Mutations in a nanobody designed against an Hpt domain-containing protein

An arginine projects from a helix of the target, an Hpt domain-containing protein from unclassified Glaciimonas, beside a hydrophobic patch rich in phenylalanine. All structures and binding outcomes described here were computed, not measured.

Target sequence: MNLARNNEMDERAIDLDILREFVGDDADILKHFLGRFFDALRTGMLNMRSMILLEQWTEVSALVHTLKTSALAIGAVKFATLCGAIEKLAALPLTCESEIDPRKILIQELNRSFIDVENAVNDVLPLVAPRWSTNES

Starting nanobody: EVQLLESGGGLVQPGGSLRLSCAASGRLSGALSVAWFRQAPGKERELVSEIFNDGSIDYADSVKGRFTISRDNSKNTLYLQMNSLKPEDTAVYYCNAFTAGRDPAGVYWGQGTLVTVSS

Predicted starting complex, target first:
């Protein structure tokens, strides 16, 4: 909303000013919906792992579309941009692959961006434990 | 856009019951959760109950056993059955839908309906 929106500063993993436009300035309400949006992103990332293993790229494309819109609600612009790029590549018909699959490169970048989002969310929600695996311990 | 409209509020004596309804006037599809919040005079808005798309339900401790949240997807409507009402339940009750950013906002609020519990 100020200089950060112009990308004149370091790109933030999230931007709570974006979320405040939708839910207001109440700290408990803000934390509630930040948690809900993050849970949606986390669940989507887990589901996408299965879809990629099964080579269900049409399903991946639809899923990252949903993740893109959720990420934009919390100002996770880098994550959303990666979702958009994956959405377009995953929707393309099967082609003769070169030695490197650009879809999988973008997925790796998305995973790194997700870690940044998770860390930023945890800075705001100290009781929200990072969930690297739902089946650990 | 999704618009939410609450109804069913009113004046009731302690121990009484009310049923709140929330109708969506746009299509409420793909919502990950729907919820009731309330705001008592001079207090912050607080979660009352939430029903998730997988069917799981959360209740605030203060309403457990007295309030029941439900949804009817065929009518695109959310309900809150409030029994054994107490004066501390007096508040404006808000319907809320969380669609996880289906539109840029992804979070939708109704205008609220007033519930007053007084003798």
């Amino acid at each position: 909303m100020n200089l950060a929106r112009n990308n004149e500063m370091d790109e933030r993993a999230i931007d709570l000013d974006i979320l405040r436009e939708f839910v207001g300035d109440d700290a408990d309400i803000l934390k509630h919906f930040l948690g809900r949006f993050f849970d949606a992103l986390r669940t989507g990332m887990l589901n996408m792992r299965s879809m990629i293993l099964l080579e269900q790229w049409t399903e991946v494309s639809a899923l990252v579309h949903t993740l893109k819109t959720s990420a934009l609600a919390i100002g996770a612009v880098k994550f959303a941009t990666l979702c958009g790029a994956i959405e377009k590549l995953a929707a393309l018909p099967l082609t003769c692959e070169s030695e490197i699959d650009p879809r999988k490169i973008l997925i790796q970048e998305l995973n790194r961006s997700f870690i940044d989002v998770e860390n930023a969310v945890n800075d705001v929600l100290p009781l929200v434990a990072p969930r690297w695996s739902t089946n650990e311990s | 856009e999704v618009q939410l409209l609450e109804s069913g509020g009113g004046l009731v004596q302690p121990g009484g019951s009310l049923r709140l309804s929330c109708a969506a006037s746009g299509r409420l599809s793909g919502a990950l959760s729907v919820a009731w919040f309330r705001q008592a005079p001079g207090k912050e808005r607080e979660l009352v109950s939430e029903i998730f798309n997988d069917g799981s339900i959360d209740y605030a401790d203060s309403v457990k056993g007295r309030f029941t949240i439900s949804r009817d997807n065929s009518k695109n409507t959310l309900y809150l059955q409030m029994n054994s009402l107490k004066p501390e339940d007096t508040a404006v009750y808000y319907c809320n839908a969380f669609t996880a950013g289906r539109d840029p906002a992804g979070v939708y609020w109704g205008q609220g309906t007033l519930v007053t519990v007084s003798s």

Residues were numbered sequentially along each chain, not by an antibody scheme. Initially, the binder's CDR2 met that arginine, target Arg36, through a salt bridge from Glu50 and packing from Phe52. In CDR3, binder Phe98 and Val107 covered target Phe33 and Phe37, while the framework lay against target Ile29, His32 and Phe33. Each candidate was made from, and compared with, the best binder so far, termed the incumbent.

The first candidate combined Leu32Asp in CDR1 with Asp58Glu in CDR2, and predicted affinity rose. Binder residue 32 gave up a marginal contact with target Ala40. Where Asp58 had only grazed target Arg36, the longer glutamate formed a salt bridge with it and rested against target Trp132. That reach may have helped, although neither mutation was tested alone. Both were carried forward.

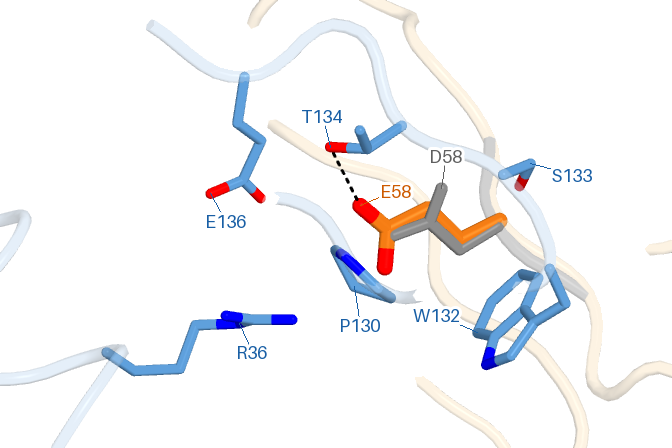
Asp58Glu near target Arg36 and Trp132, with the old binder overlaid on the new pose (old side chain gray, new orange, target residues blue). Each close-up shows one of several predicted models, with close polar atoms joined by dashes; the text counts only contacts that most of the models share.

Ser33Asp in CDR1 with Val107Phe in CDR3 was predicted to bind far worse and was discarded. No reliable pose emerged. The serine had only brushed target Arg36, whereas the valine had nestled among target Val23, Phe33 and Phe37, where a phenyl ring may not have fitted.

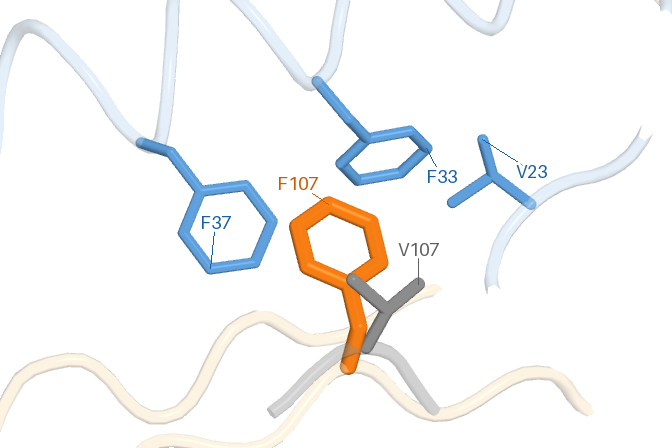
Val107Phe, overlaid on the earlier pose, near target Val23, Phe33 and Phe37.

Glu58Asp with Val107Gln was expected to reduce affinity greatly, and the incumbent stood. The complex could not be modelled with confidence. Shortening binder residue 58 risked its salt bridge to target Arg36, and glutamine would have brought a polar amide into the valine's hydrophobic surroundings.

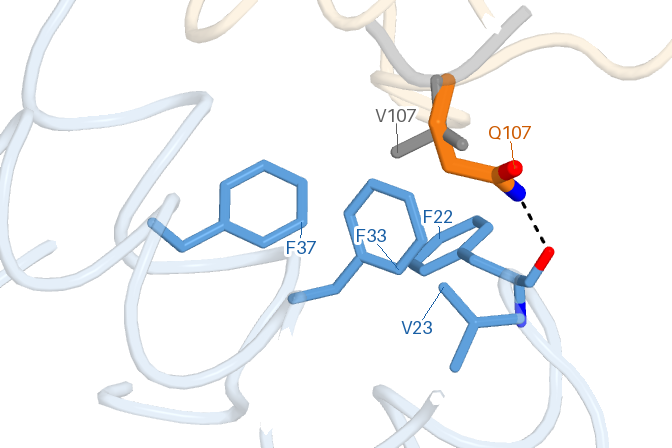
Val107Gln beside target Phe22, Val23, Phe33 and Phe37.

With Ala100Leu and Gly101Gln in CDR3, predicted affinity fell sharply, and neither was kept. The leucine gained packing against target Phe37 and Ala40, but binder residue 101 lost its backbone hydrogen bond to target Ser70. Binder Pro104 and Ala105 also left target Phe22, and binder Asn96 left target Phe33, suggesting that the larger side chains unseated the loop.

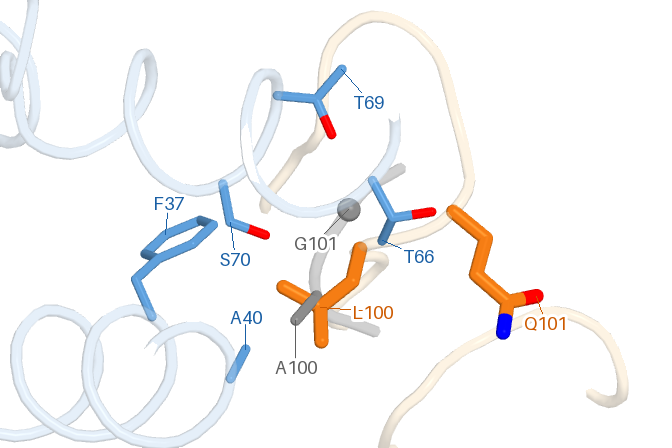
Ala100Leu and Gly101Gln near target Phe37, Ala40 and Ser70.

The CDR3 pair Phe98Thr and Arg102His was predicted to bind much worse and was rejected. Threonine still touched target Phe33 and Phe37 but, unlike the ring, did not reach target Arg36. Although the histidine gained a backbone hydrogen bond to target Thr69, the binder shifted and lost framework contacts with target Asp26.

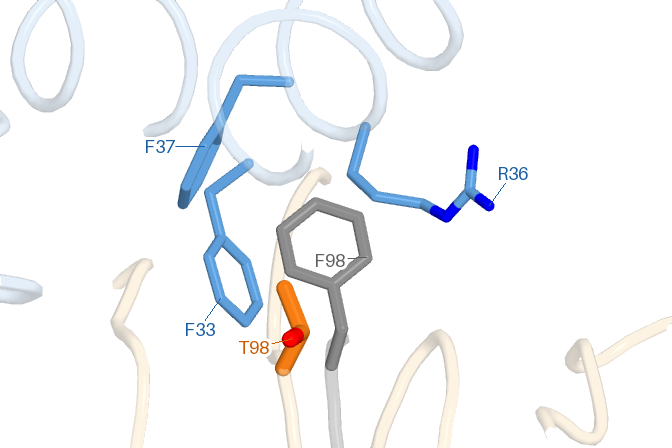
Phe98Thr beside target Phe33, Arg36 and Phe37.

Combining Glu50Asp, Phe98Trp and Gly101Leu lowered predicted affinity steeply, leaving the incumbent in place. The original residues had supplied, respectively, a salt bridge to target Arg36, central aromatic packing and a backbone hydrogen bond to target Ser70. Without a dependable pose, the loss could not be traced to any one of them.

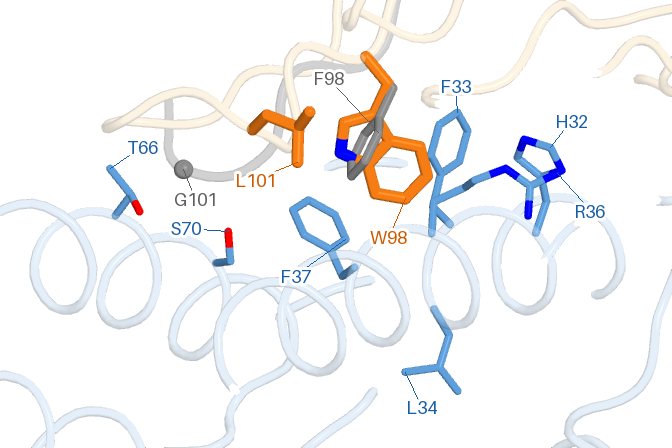
Phe98Trp and Gly101Leu, overlaid on the earlier pose, near target Phe33, Arg36, Phe37 and Ser70.

Phe52Tyr, Phe98Trp and Gly101Thr together left predicted affinity essentially unchanged and were not adopted. Tryptophan preserved the contacts with target Phe33, Arg36 and Phe37 and added target Ala40, while tyrosine barely reached the arginine. The backbone hydrogen bond to target Ser70 passed from binder residue 101 to Ala100, and framework packing against target His32 was lost. A larger aromatic at position 98 thus appeared tolerable, casting suspicion on Glu50Asp or Gly101Leu in the preceding candidate.

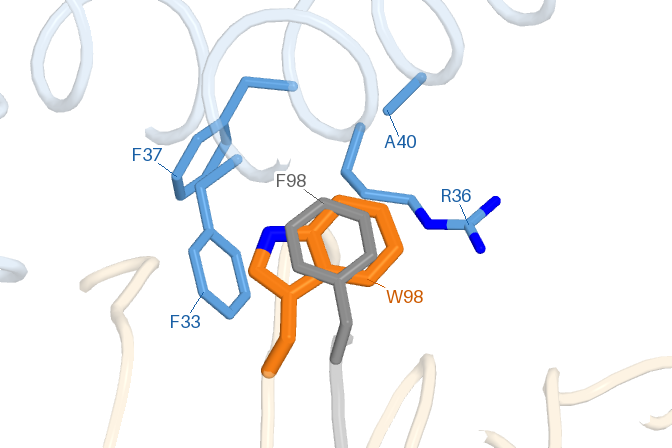
Phe98Trp beside target Phe33, Arg36, Phe37 and Ala40.

Glu58Asp with Asp103Asn in CDR3 was expected to enhance affinity, and this candidate became the incumbent. Binder residue 58 lost its contacts with target Arg36 and Trp132, and the new asparagine only skimmed target Thr66. In a shifted pose, binder Ala100 met target Phe37 and took over the hydrogen bond to target Ser70, while binder Pro104 moved from target Phe22 to Thr69. Removing a charge may have let CDR3 settle differently. The Glu58 salt bridge seemed dispensable, which pointed to Val107Gln as the likelier cause of the earlier loss with Glu58Asp.

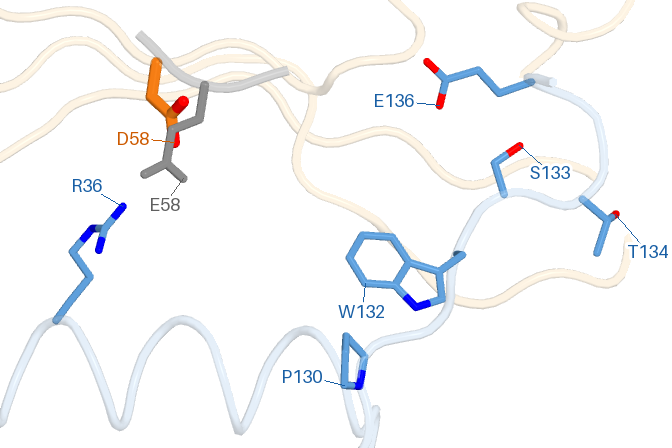
Glu58Asp near target Arg36 and Trp132.

Predicted affinity dropped far with Phe52Trp and Arg102Tyr, so both were set aside. Tryptophan kept the packing against target Arg36 and added target Arg131, and binder residue 102 remained peripheral. However, binder Pro104 and Ala105 lost contacts with target Thr69, and the alanine also left target Phe37. These CDR3 losses may have outweighed the gain.

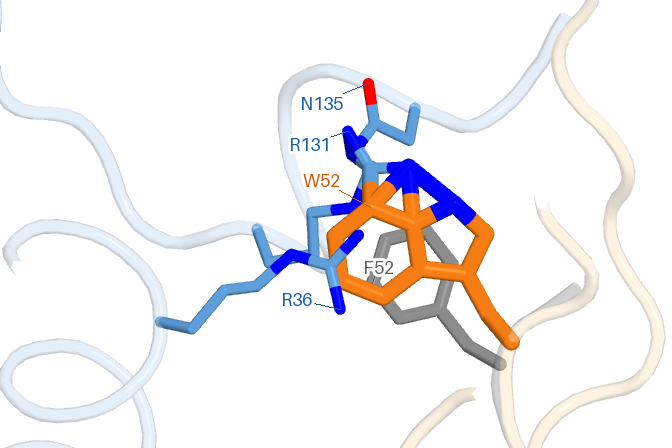
Phe52Trp beside target Arg36, Arg131 and Asn135.

A candidate bearing Asn53Arg in CDR2 and Thr99Ile and Ala105Pro in CDR3 was predicted to bind better, and all three mutations were retained. Neither the arginine nor the isoleucine made a persistent target contact. Whereas the alanine had engaged target Phe37 and Thr69, the proline lay against target Phe22 and Ala73. The pose moved, restoring the hydrogen bond from binder Gly101 to target Ser70. Proline's nonpolar ring plausibly suited this patch and stiffened the loop, though its effect was not isolated.

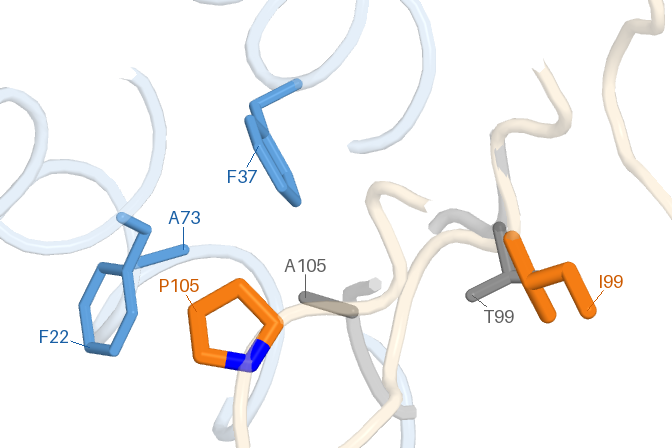
Ala105Pro and Thr99Ile near target Phe22, Phe37 and Ala73, with the old binder overlaid on the new pose.

Phe52Ile, Arg102Pro and Pro105Gly were expected to reduce affinity severely and were dropped. Isoleucine scarcely touched target Arg36, glycine retained little of the packing against target Phe22 and Ala73, and binder Gly101 lost its hydrogen bond to target Ser70. Binder residue 102 stayed marginal, but a proline there may have altered the loop's shape.

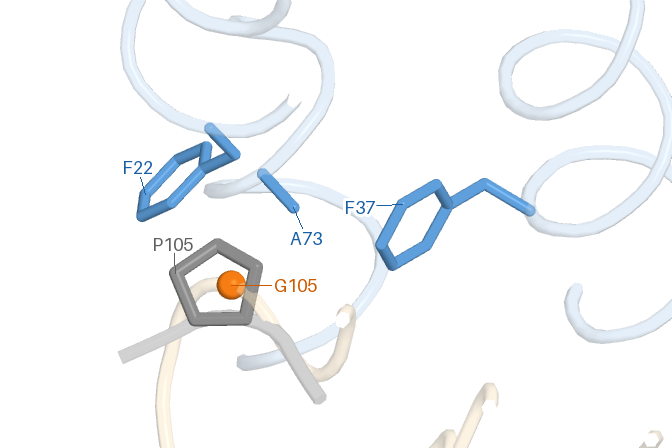
Pro105Gly beside target Phe22, Phe37 and Ala73.

Phe98Val with Pro104Ser brought a large fall in predicted affinity, and the incumbent remained. No trustworthy pose was found. The proline had only grazed target Phe22, so removal of the ring spanning target Phe33, Arg36 and Phe37 seemed the likelier cause.

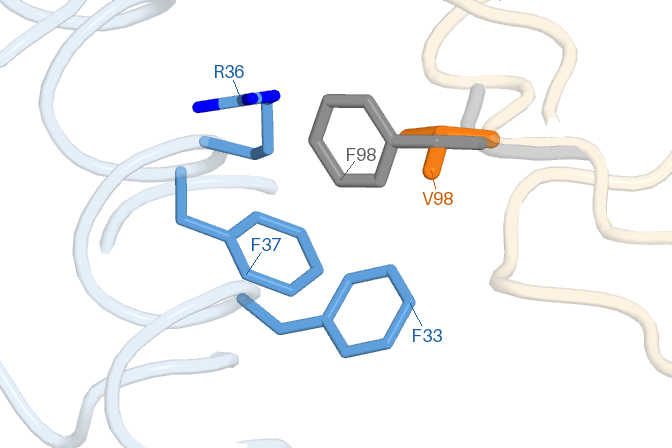
Phe98Val, overlaid on the earlier pose, near target Phe33, Arg36 and Phe37.

The candidate with Phe52Leu and Asn96Leu was predicted to bind far worse and was not kept. The leucines, in CDR2 and CDR3, contacted target Arg36 and Phe33, respectively, as their predecessors had, and binder Glu50 gained a hydrogen bond to target His32. The contacts did not explain this result.

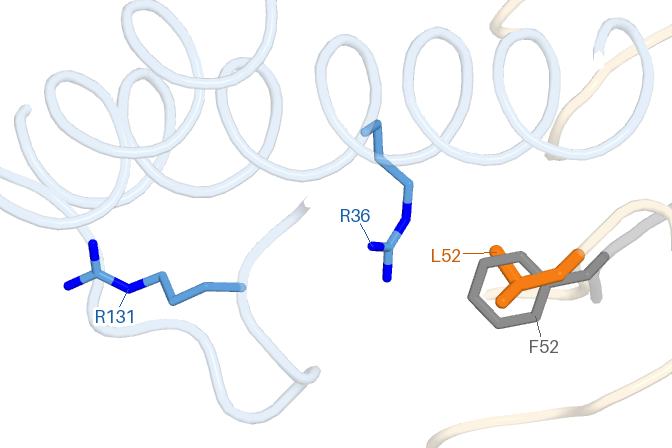
Phe52Leu beside target Arg36 and Arg131.

When Asp54Tyr in CDR2 accompanied Phe98Ile, predicted affinity fell steeply, and both were rejected. The binder could not be placed reliably. The aspartate had lacked any stable target contact, suggesting that branched isoleucine substituted poorly for a flat ring against target Phe33, Arg36 and Phe37.

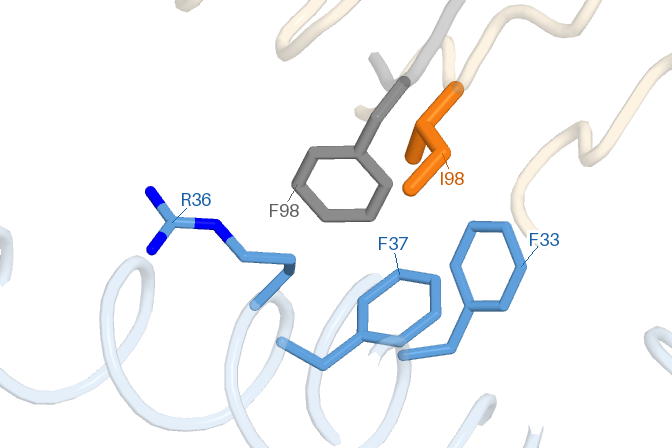
Phe98Ile beside target Phe33, Arg36 and Phe37.

Phe98Gln with Pro105Ala was expected to reduce affinity greatly and was discarded. No convincing pose resulted. Earlier incumbents had accommodated alanine at position 105, so a polar amide against target Phe33 and Phe37 was the stronger suspect, though losing the proline's packing may have contributed.

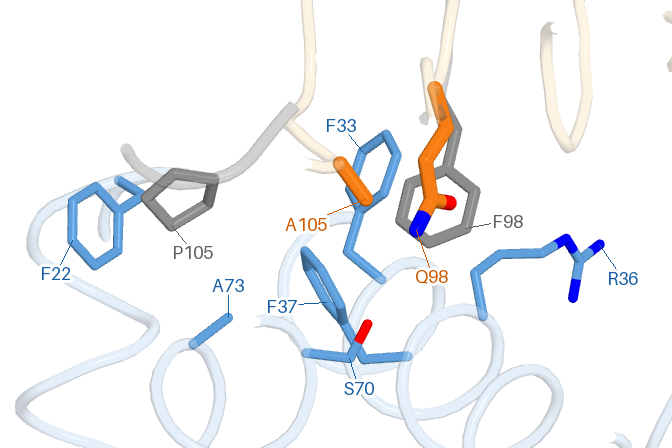
Pro105Ala and Phe98Gln, overlaid on the earlier pose, near target Phe22, Phe33, Phe37 and Ala73.

With Pro105Phe and Val107Phe, the nanobody was predicted to bind much worse, and the incumbent held. Its pose was uncertain. Compact residues had fitted against target Phe22, Val23, Phe33, Phe37 and Ala73, and two phenyl rings probably crowded that surface.

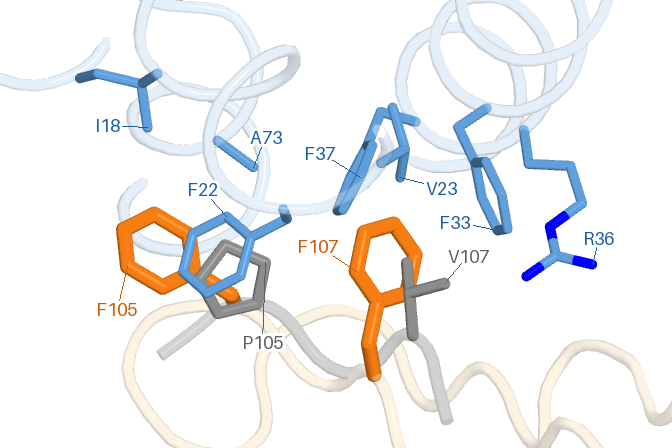
Val107Phe and Pro105Phe near target Phe22, Val23, Phe33, Phe37 and Ala73.

The best design overall carried Leu32Asp, Asn53Arg, Thr99Ile, Asp103Asn and Ala105Pro, with residue 58 restored to aspartate. It was predicted to bind far better than the starting nanobody, through a confidently modelled interface.

Final nanobody: EVQLLESGGGLVQPGGSLRLSCAASGRLSGADSVAWFRQAPGKERELVSEIFRDGSIDYADSVKGRFTISRDNSKNTLYLQMNSLKPEDTAVYYCNAFIAGRNPPGVYWGQGTLVTVSS

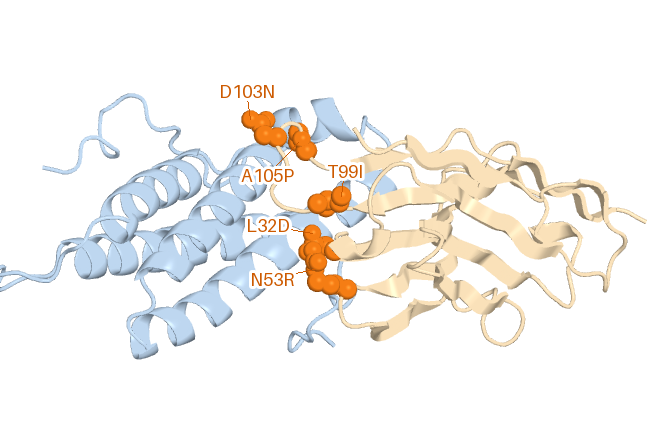
The final complex, with the target pale blue, the binder pale orange and side chains differing from the start as orange spheres.

Overall, the predictions favored an aromatic residue at binder position 98, spanning target Phe33, Arg36 and Phe37. They favored compact nonpolar residues nearby: binder Val107 against target Val23, Phe33 and Phe37, and binder Pro105 against target Phe22 and Ala73. Every incumbent met target Arg36 with binder Glu50 and Phe52 and retained Gly101, in a stretch of backbone that hydrogen-bonded to target Thr69 or Ser70. In the final model, the binder's framework residues Phe37, Arg45, Leu47 and Trp109 covered target Ile29, His32 and Phe33.

The predictions disfavored nonaromatic residues at binder position 98, bulky or polar residues at 107, glycine or phenylalanine at 105, and aliphatic residues or tryptophan at 52. Added packing did not appear to help when CDR3 lost contacts elsewhere. Because mutations were always tested in combination, each of these preferences remained an inference.